The target was SMI1-KNR4 cell-wall, from Roseobacteraceae.

Target sequence: MHLTSIKNSYSKRYASEFGEPRGCSERDVTILEQSLGRRLPAAYREYLLWMGNDKHGRLKGSDWFLSDVLENTAALPELLSENEISIDQLDDLFCFFMHQGYMAAWFDLSQTSDDPECFFFSEGNDAEEVEGPKMFSDFLKKELGL

Starting binder sequence: SGEARRRHARERRADVRERIEHADSKVEELRADPTAAALSRARRQAEAIEKGYRALRGDDPELADLLERRLRVVREALEENA

Computed backbone of the complex, before any changes:
Amino acid sequence: MHLTSIKNSYSKRYASEFGEPRGCSERDVTILEQSLGRRLPAAYREYLLWMGNDKHGRLKGSDWFLSDVLENTAALPELLSENEISIDQLDDLFCFFMHQGYMAAWFDLSQTSDDPECFFFSEGNDAEEVEGPKMFSDFLKKELGL
Amino acid sequence: SGEARRRHARERRADVRERIEHADSKVEELRADPTAAALSRARRQAEAIEKGYRALRGDDPELADLLERRLRVVREALEENA
């Protein structure tokens, strides 16, 4: 299990406020993998089973959830090209997070790591550069406010 | 609790403000230089505002109304510059 420490910290910090997170089913994750034609990294799969449908919880307000990620991934190439960011293998990118159409985080599905390196980009004022790499679990921990 | 409710209200207001500010920035860019990229960015912001409106209209009609009004402004700018 890759998210055990994060889950424990989350429970201590937020469970009284938000209750138990709403995860996706194993079937939901399998259907997503079939749509992608690719296996998802183990840590991200664990996230989906834990919080992938937690639309009213701590991560509400951003596009983190199972119902968002195919649309996020389809939109990512346009976001990057509009901001003059070139990436050679766009077809391998999976955009697990998007915020209001101008921020995105993604990882490369060609990775074999259980906890993949991810990258971040935001349209903004001063430094419109791709940030990373950062482990997916570390990115998730920070965004949960842990 | 009362503290949790106040925090959620602040977060909702901050989210709406952020959506409006980013959308206004993209409309300003579009009006100054109506490139294909500027149109695409503004369309994406209209989608984000609409999503925010749908999420709020059952819970906070006043904030949802602000988003709906701003959505109309963005769509008008898109039509004017398409």

All structures and effects described here are unverified computational predictions, not measurements.

The first step, R44H, was predicted to bind far more loosely than the starting binder, which remained the working design. On binder helix 2, R44 had packed against target L79 and G101, formed a salt bridge with E82 and hydrogen-bonded to the G101 backbone. With histidine, no reliable complex emerged, probably because this short, mostly neutral side chain lacked arginine's reach and charge.

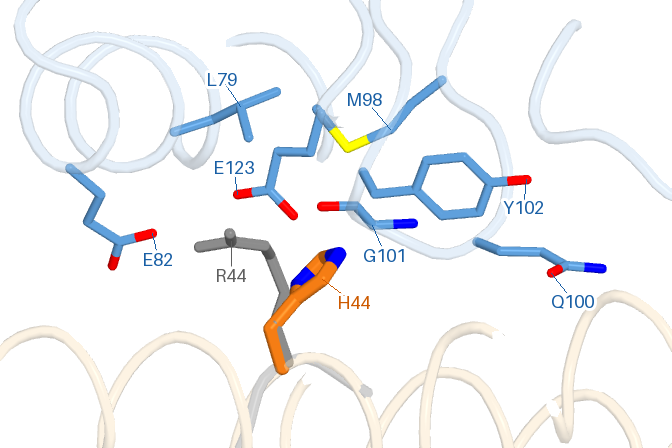
R44H overlaid on the earlier pose near target L79, E82 and G101, with the old side chain gray, the new one orange and target residues blue. These views use one predicted model apiece and draw its polar contacts as dashes; the discussion ignores those that don't recur across predictions.

Carrying E80R, the binder was expected to match the working design in affinity, and the change was set aside. Neither side chain made lasting contact with the target from this helix 3 position.

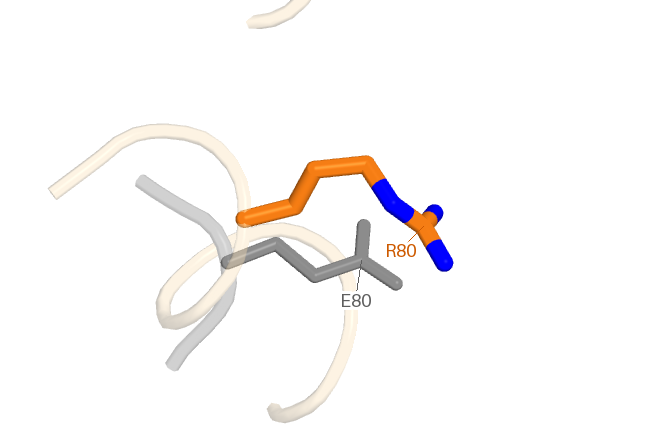
E80R, with no target residue close enough to draw.

For R41Y, predicted binding was weaker than that of the working design. R41, on helix 2, had rested against target E82 and hydrogen-bonded to its backbone. Tyrosine left the binding mode uncertain, suggesting that a flexible, positive side chain better suited this acidic spot.

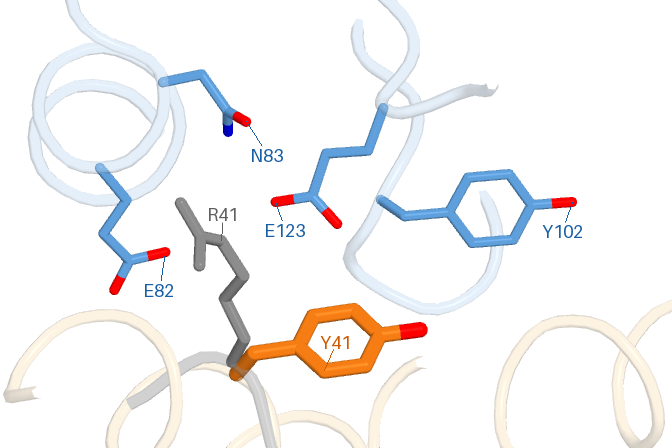
R41Y overlaid on the earlier pose near target E82 and N83.

E18D was predicted to preserve affinity and was not adopted. On helix 1, E18 had hydrogen-bonded to target H99 and Y102 and packed against Q100, whereas the shorter aspartate only grazed Q100. Binder D15 and Q45 also lost their hydrogen bonds to Q100, while H22 gained packing with target E123. The bonds made by E18 thus appeared dispensable.

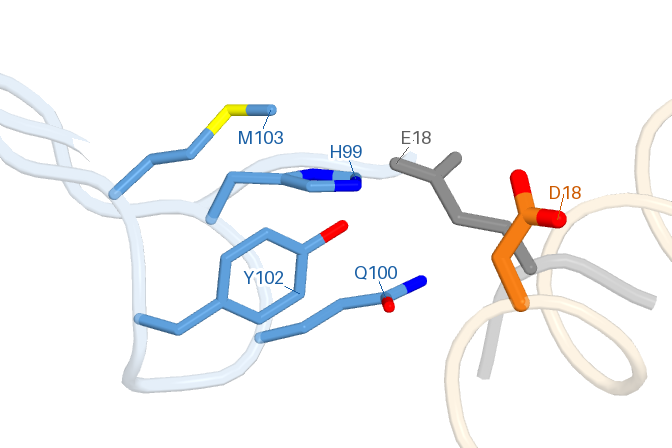
E18D near target H99, Q100 and Y102.

E18R was predicted to bind more loosely than the working design. No dependable pose was found to replace the glutamate's contacts with target H99, Q100 and Y102. Since aspartate had been tolerated, the added bulk or reversed charge was a likelier cause than the missing hydrogen bonds.

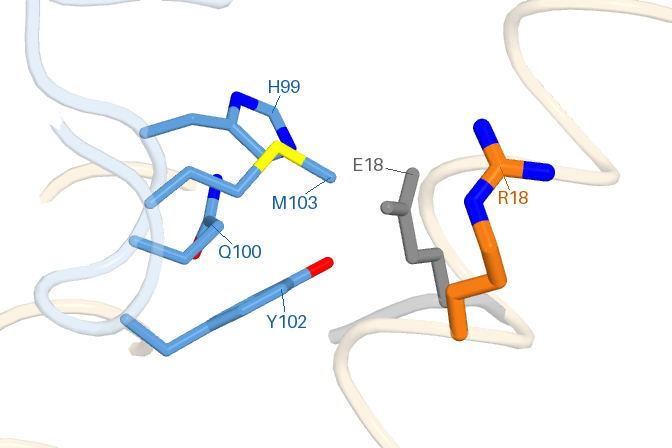
E18R near target H99, Q100 and Y102.

With K51L, the modelled interaction was much weaker than that of the working design. K51, on helix 2, had formed salt bridges with target D63 and D68. Leucine could not pair with these carboxylates, which may explain why the binder had no well-defined placement.

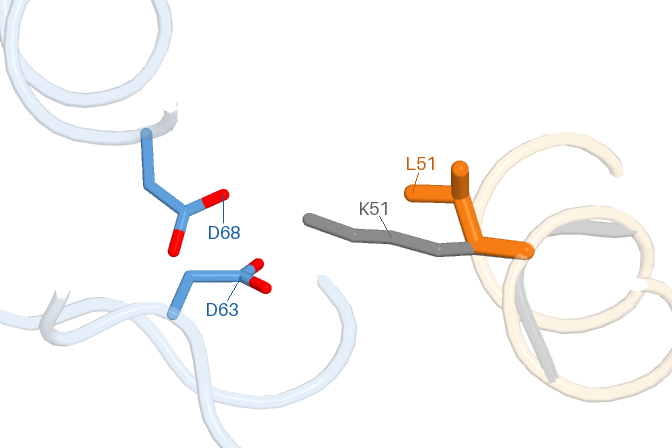
K51L overlaid on the earlier pose near target D63 and D68.

A48T and the working design were computed to bind about equally, so alanine stayed. Both side chains packed against target Q100 from helix 2, although binder D15 lost its hydrogen bond to Q100 in the variant. The site seemed to accept a slightly larger, polar residue.

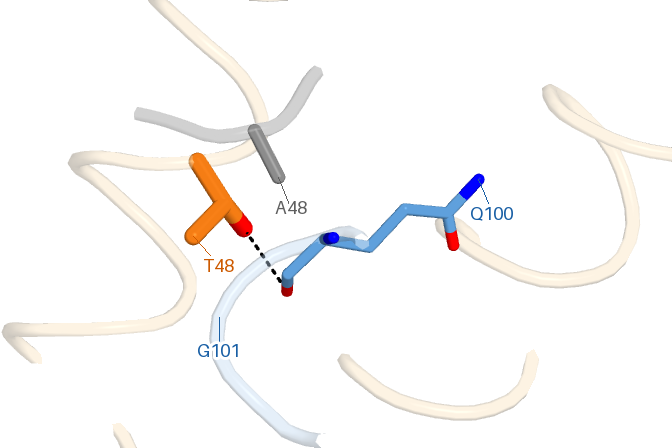
A48T near target Q100 and G101.

The next step combined E47Q, A48S and E80R, which together were predicted to enhance affinity and gave the new working design. S48 packed against target Q100 as alanine had, positions 47 and 80 made no persistent target contact before or after, and binder H22 lost its hydrogen bond to target E123. These contacts did not explain the gain. Removing negative charge may have helped against an acidic surface, but E80R alone had made little difference, and no single change could be credited.

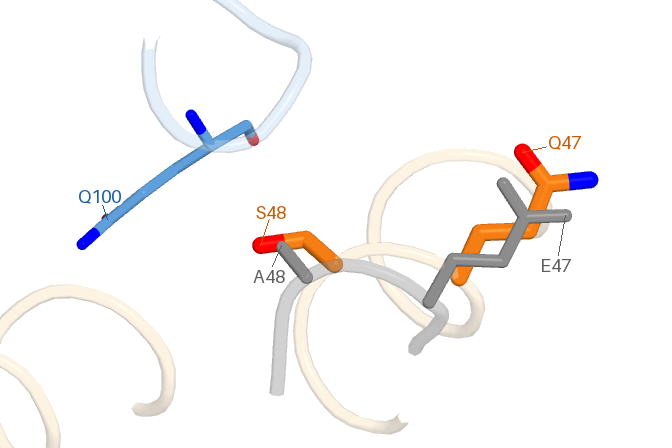
A48S and E47Q, shown with target Q100.

R19N was expected to bind far more tightly than the working design and was carried forward. R19, on helix 1, had only packed against target Q100. N19 kept that packing and added a hydrogen bond to Q100 from its own backbone. Binder D15 now bonded to Q100 through its backbone instead of its side chain, and E18 gained packing with target Y102. The smaller residue may have let helix 1 settle closer to this loop.

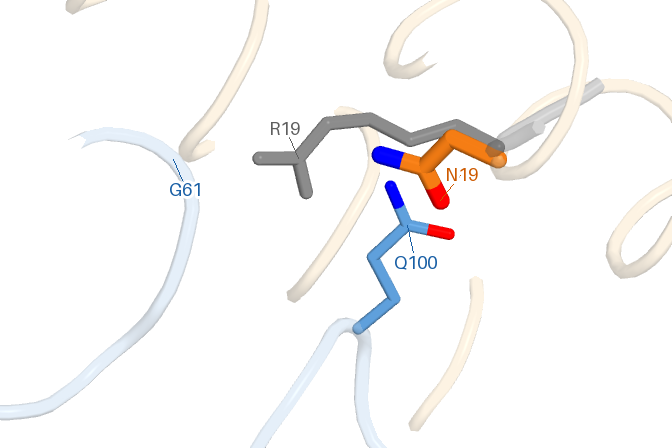
R19N near target G61 and Q100.

Carrying H22F, the binder was expected to interact much more weakly than the working design. H22, on helix 1, had packed against target Y102, and phenylalanine packed against both Y102 and E123. The added contact may have been a liability, placing a nonpolar ring against a carboxylate that favors water or polar partners.

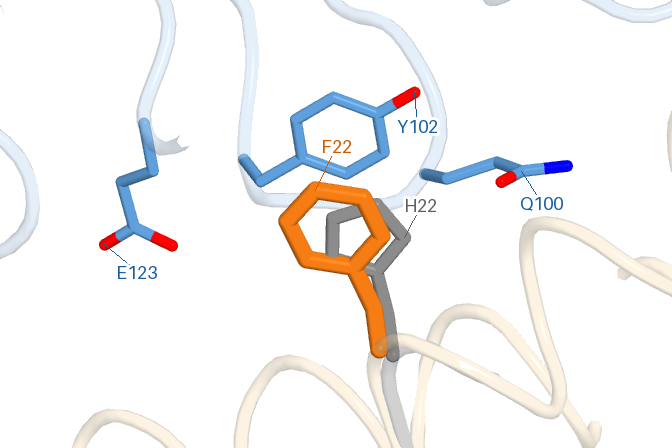
H22F near target Y102 and E123.

For E18I, S40H and K51T together, predicted binding was far weaker than for the working design, and the complex was poorly defined. Binder E18 had engaged target H99, Q100 and Y102, S40 on helix 2 had hydrogen-bonded to and packed against E82, and K51 had paired with D63 and D68. Losing the lysine might have sufficed, given K51L, but the effects were not separable.

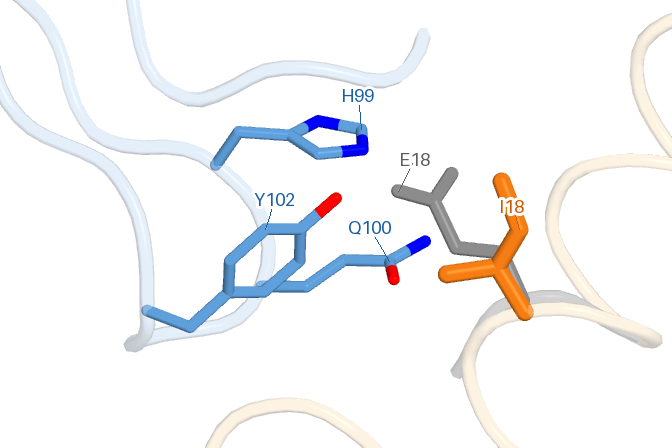
E18I overlaid on the earlier pose near target H99, Q100 and Y102.

D15N was predicted to enhance affinity and joined the working design. D15, on helix 1, had bonded to target Q100 only through its backbone. N15 retained that bond and added side-chain hydrogen bonds to Q100 and the target G61 backbone, while binder E18 gained packing with H99. Unlike a carboxylate, an amide can donate hydrogen bonds, which plausibly suited these partners.

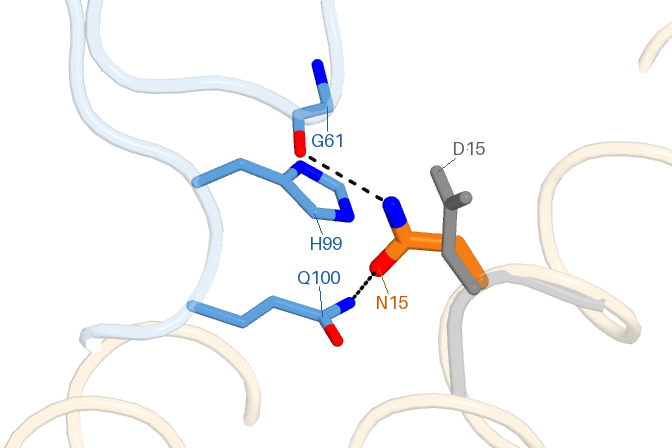
D15N near target G61, H99 and Q100.

R44Y was computed to bind much more loosely than the working design. By then, R44 formed a salt bridge with target E123 as well as E82, alongside its L79 and G101 contacts. Tyrosine, like histidine, yielded no trustworthy pose, suggesting that a ring could not replace a long, charged side chain here.

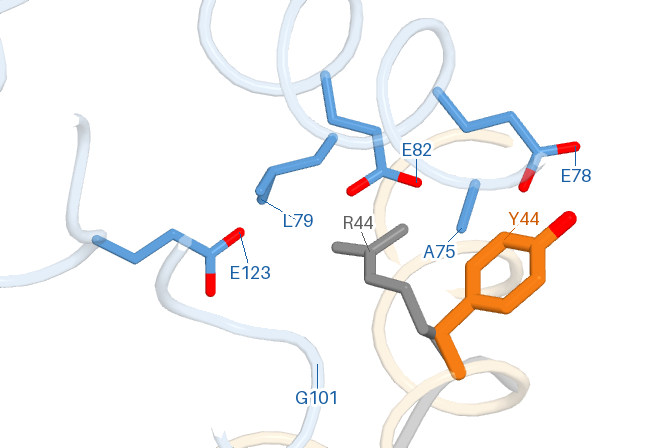
R44Y overlaid on the earlier pose near target L79, E82, G101 and E123.

With H8D, H22Y and R44N, the modelled interaction was far weaker than that of the working design, with no settled binding mode. H8, on helix 1, had hydrogen-bonded to target E17 and packed against E17 and F18, so aspartate risked repulsion. Binder H22 had rested on target Y102, and asparagine could not reproduce R44's salt bridges. Any of these changes could have contributed.

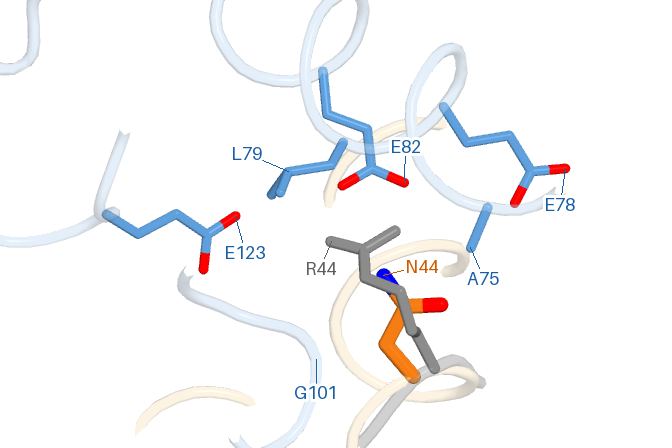
R44N overlaid on the earlier pose near target L79, E82, G101 and E123.

For R7E, S40D and R41K together, computed binding was much weaker than for the working design. R7E, on helix 1, removed a salt bridge with target E17. D40 still packed against target E82, but brought a like charge where serine had hydrogen-bonded. K41 kept the E82 packing and exchanged arginine's bond to the E82 backbone for one to target N83.

Elsewhere, binder R44 lost its G101 hydrogen bond and E123 salt bridge, instead packing and pairing with target E78. Binder H8 gained packing with target K60, and E18 lost packing with Y102. The new acidic side chains were plausible causes of the decline, though neither was tested alone.

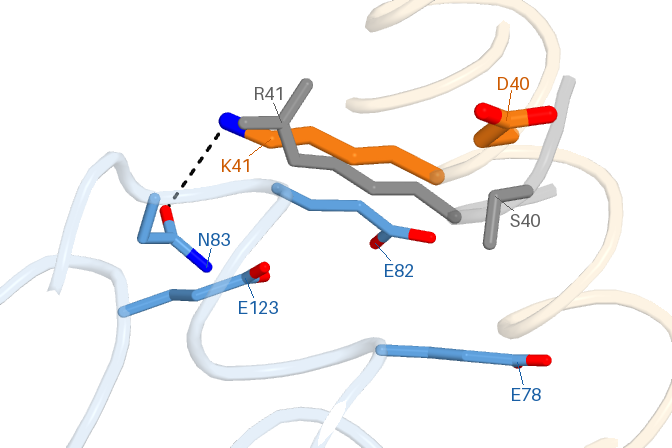
R41K and S40D near target E78, E82 and N83.

K26E was predicted to reduce affinity sharply relative to the working design. K26, on helix 1, had formed a salt bridge with target E123. Glutamate presumably turned that attraction into repulsion, and the binder could no longer be placed reliably.

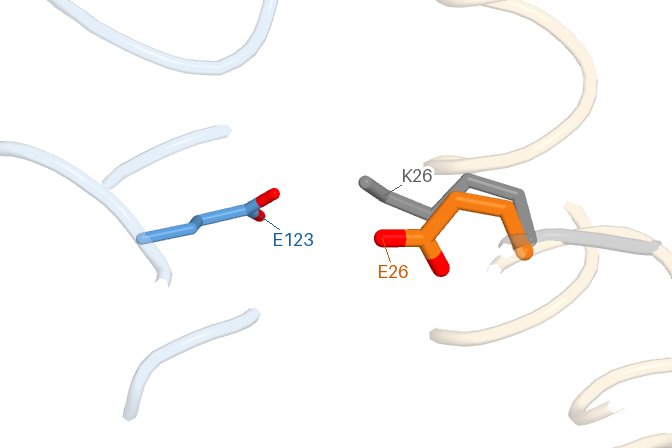
K26E overlaid on the earlier pose near target E123.

The best design carried D15N, R19N, E47Q, A48S and E80R. It had a confidently modelled interface and was predicted to bind far more tightly than the starting binder.

Final binder sequence: SGEARRRHARERRANVRENIEHADSKVEELRADPTAAALSRARRQAQSIEKGYRALRGDDPELADLLERRLRVVREALERNA

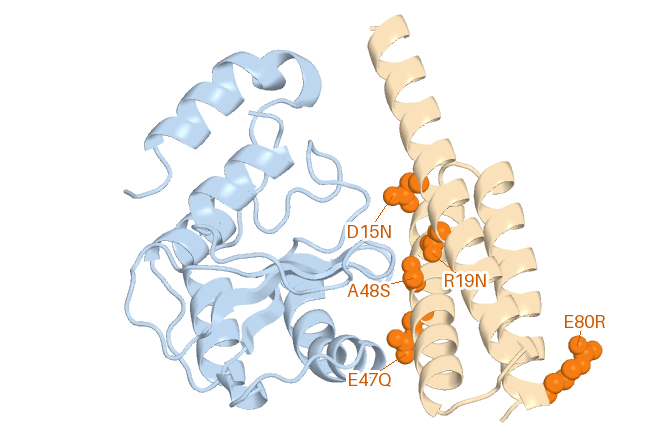
The final complex, with the target pale blue, the binder pale orange and side chains that differ from the start shown as orange spheres.

Overall, the predictions favored positive binder side chains facing the target's acidic residues: R44 at E82 and E123, K51 at D63, D68 and E71, K26 at E123, and R41 at E82. Binder R7 and H8 at target E17, and S40 at E82, also appeared worth keeping, although they were changed only in combinations.

Around target Q100, the predictions favored compact, neutral amides at binder positions 15 and 19, supported by Q45 and a small residue at 48. Beside target Y102, they favored histidine at binder position 22 and accepted glutamate or aspartate at 18. They disfavored replacing the interface's positive residues with neutral or acidic ones, placing arginine at 18 or phenylalanine at 22, and probably adding negative charge near target E17 or E82.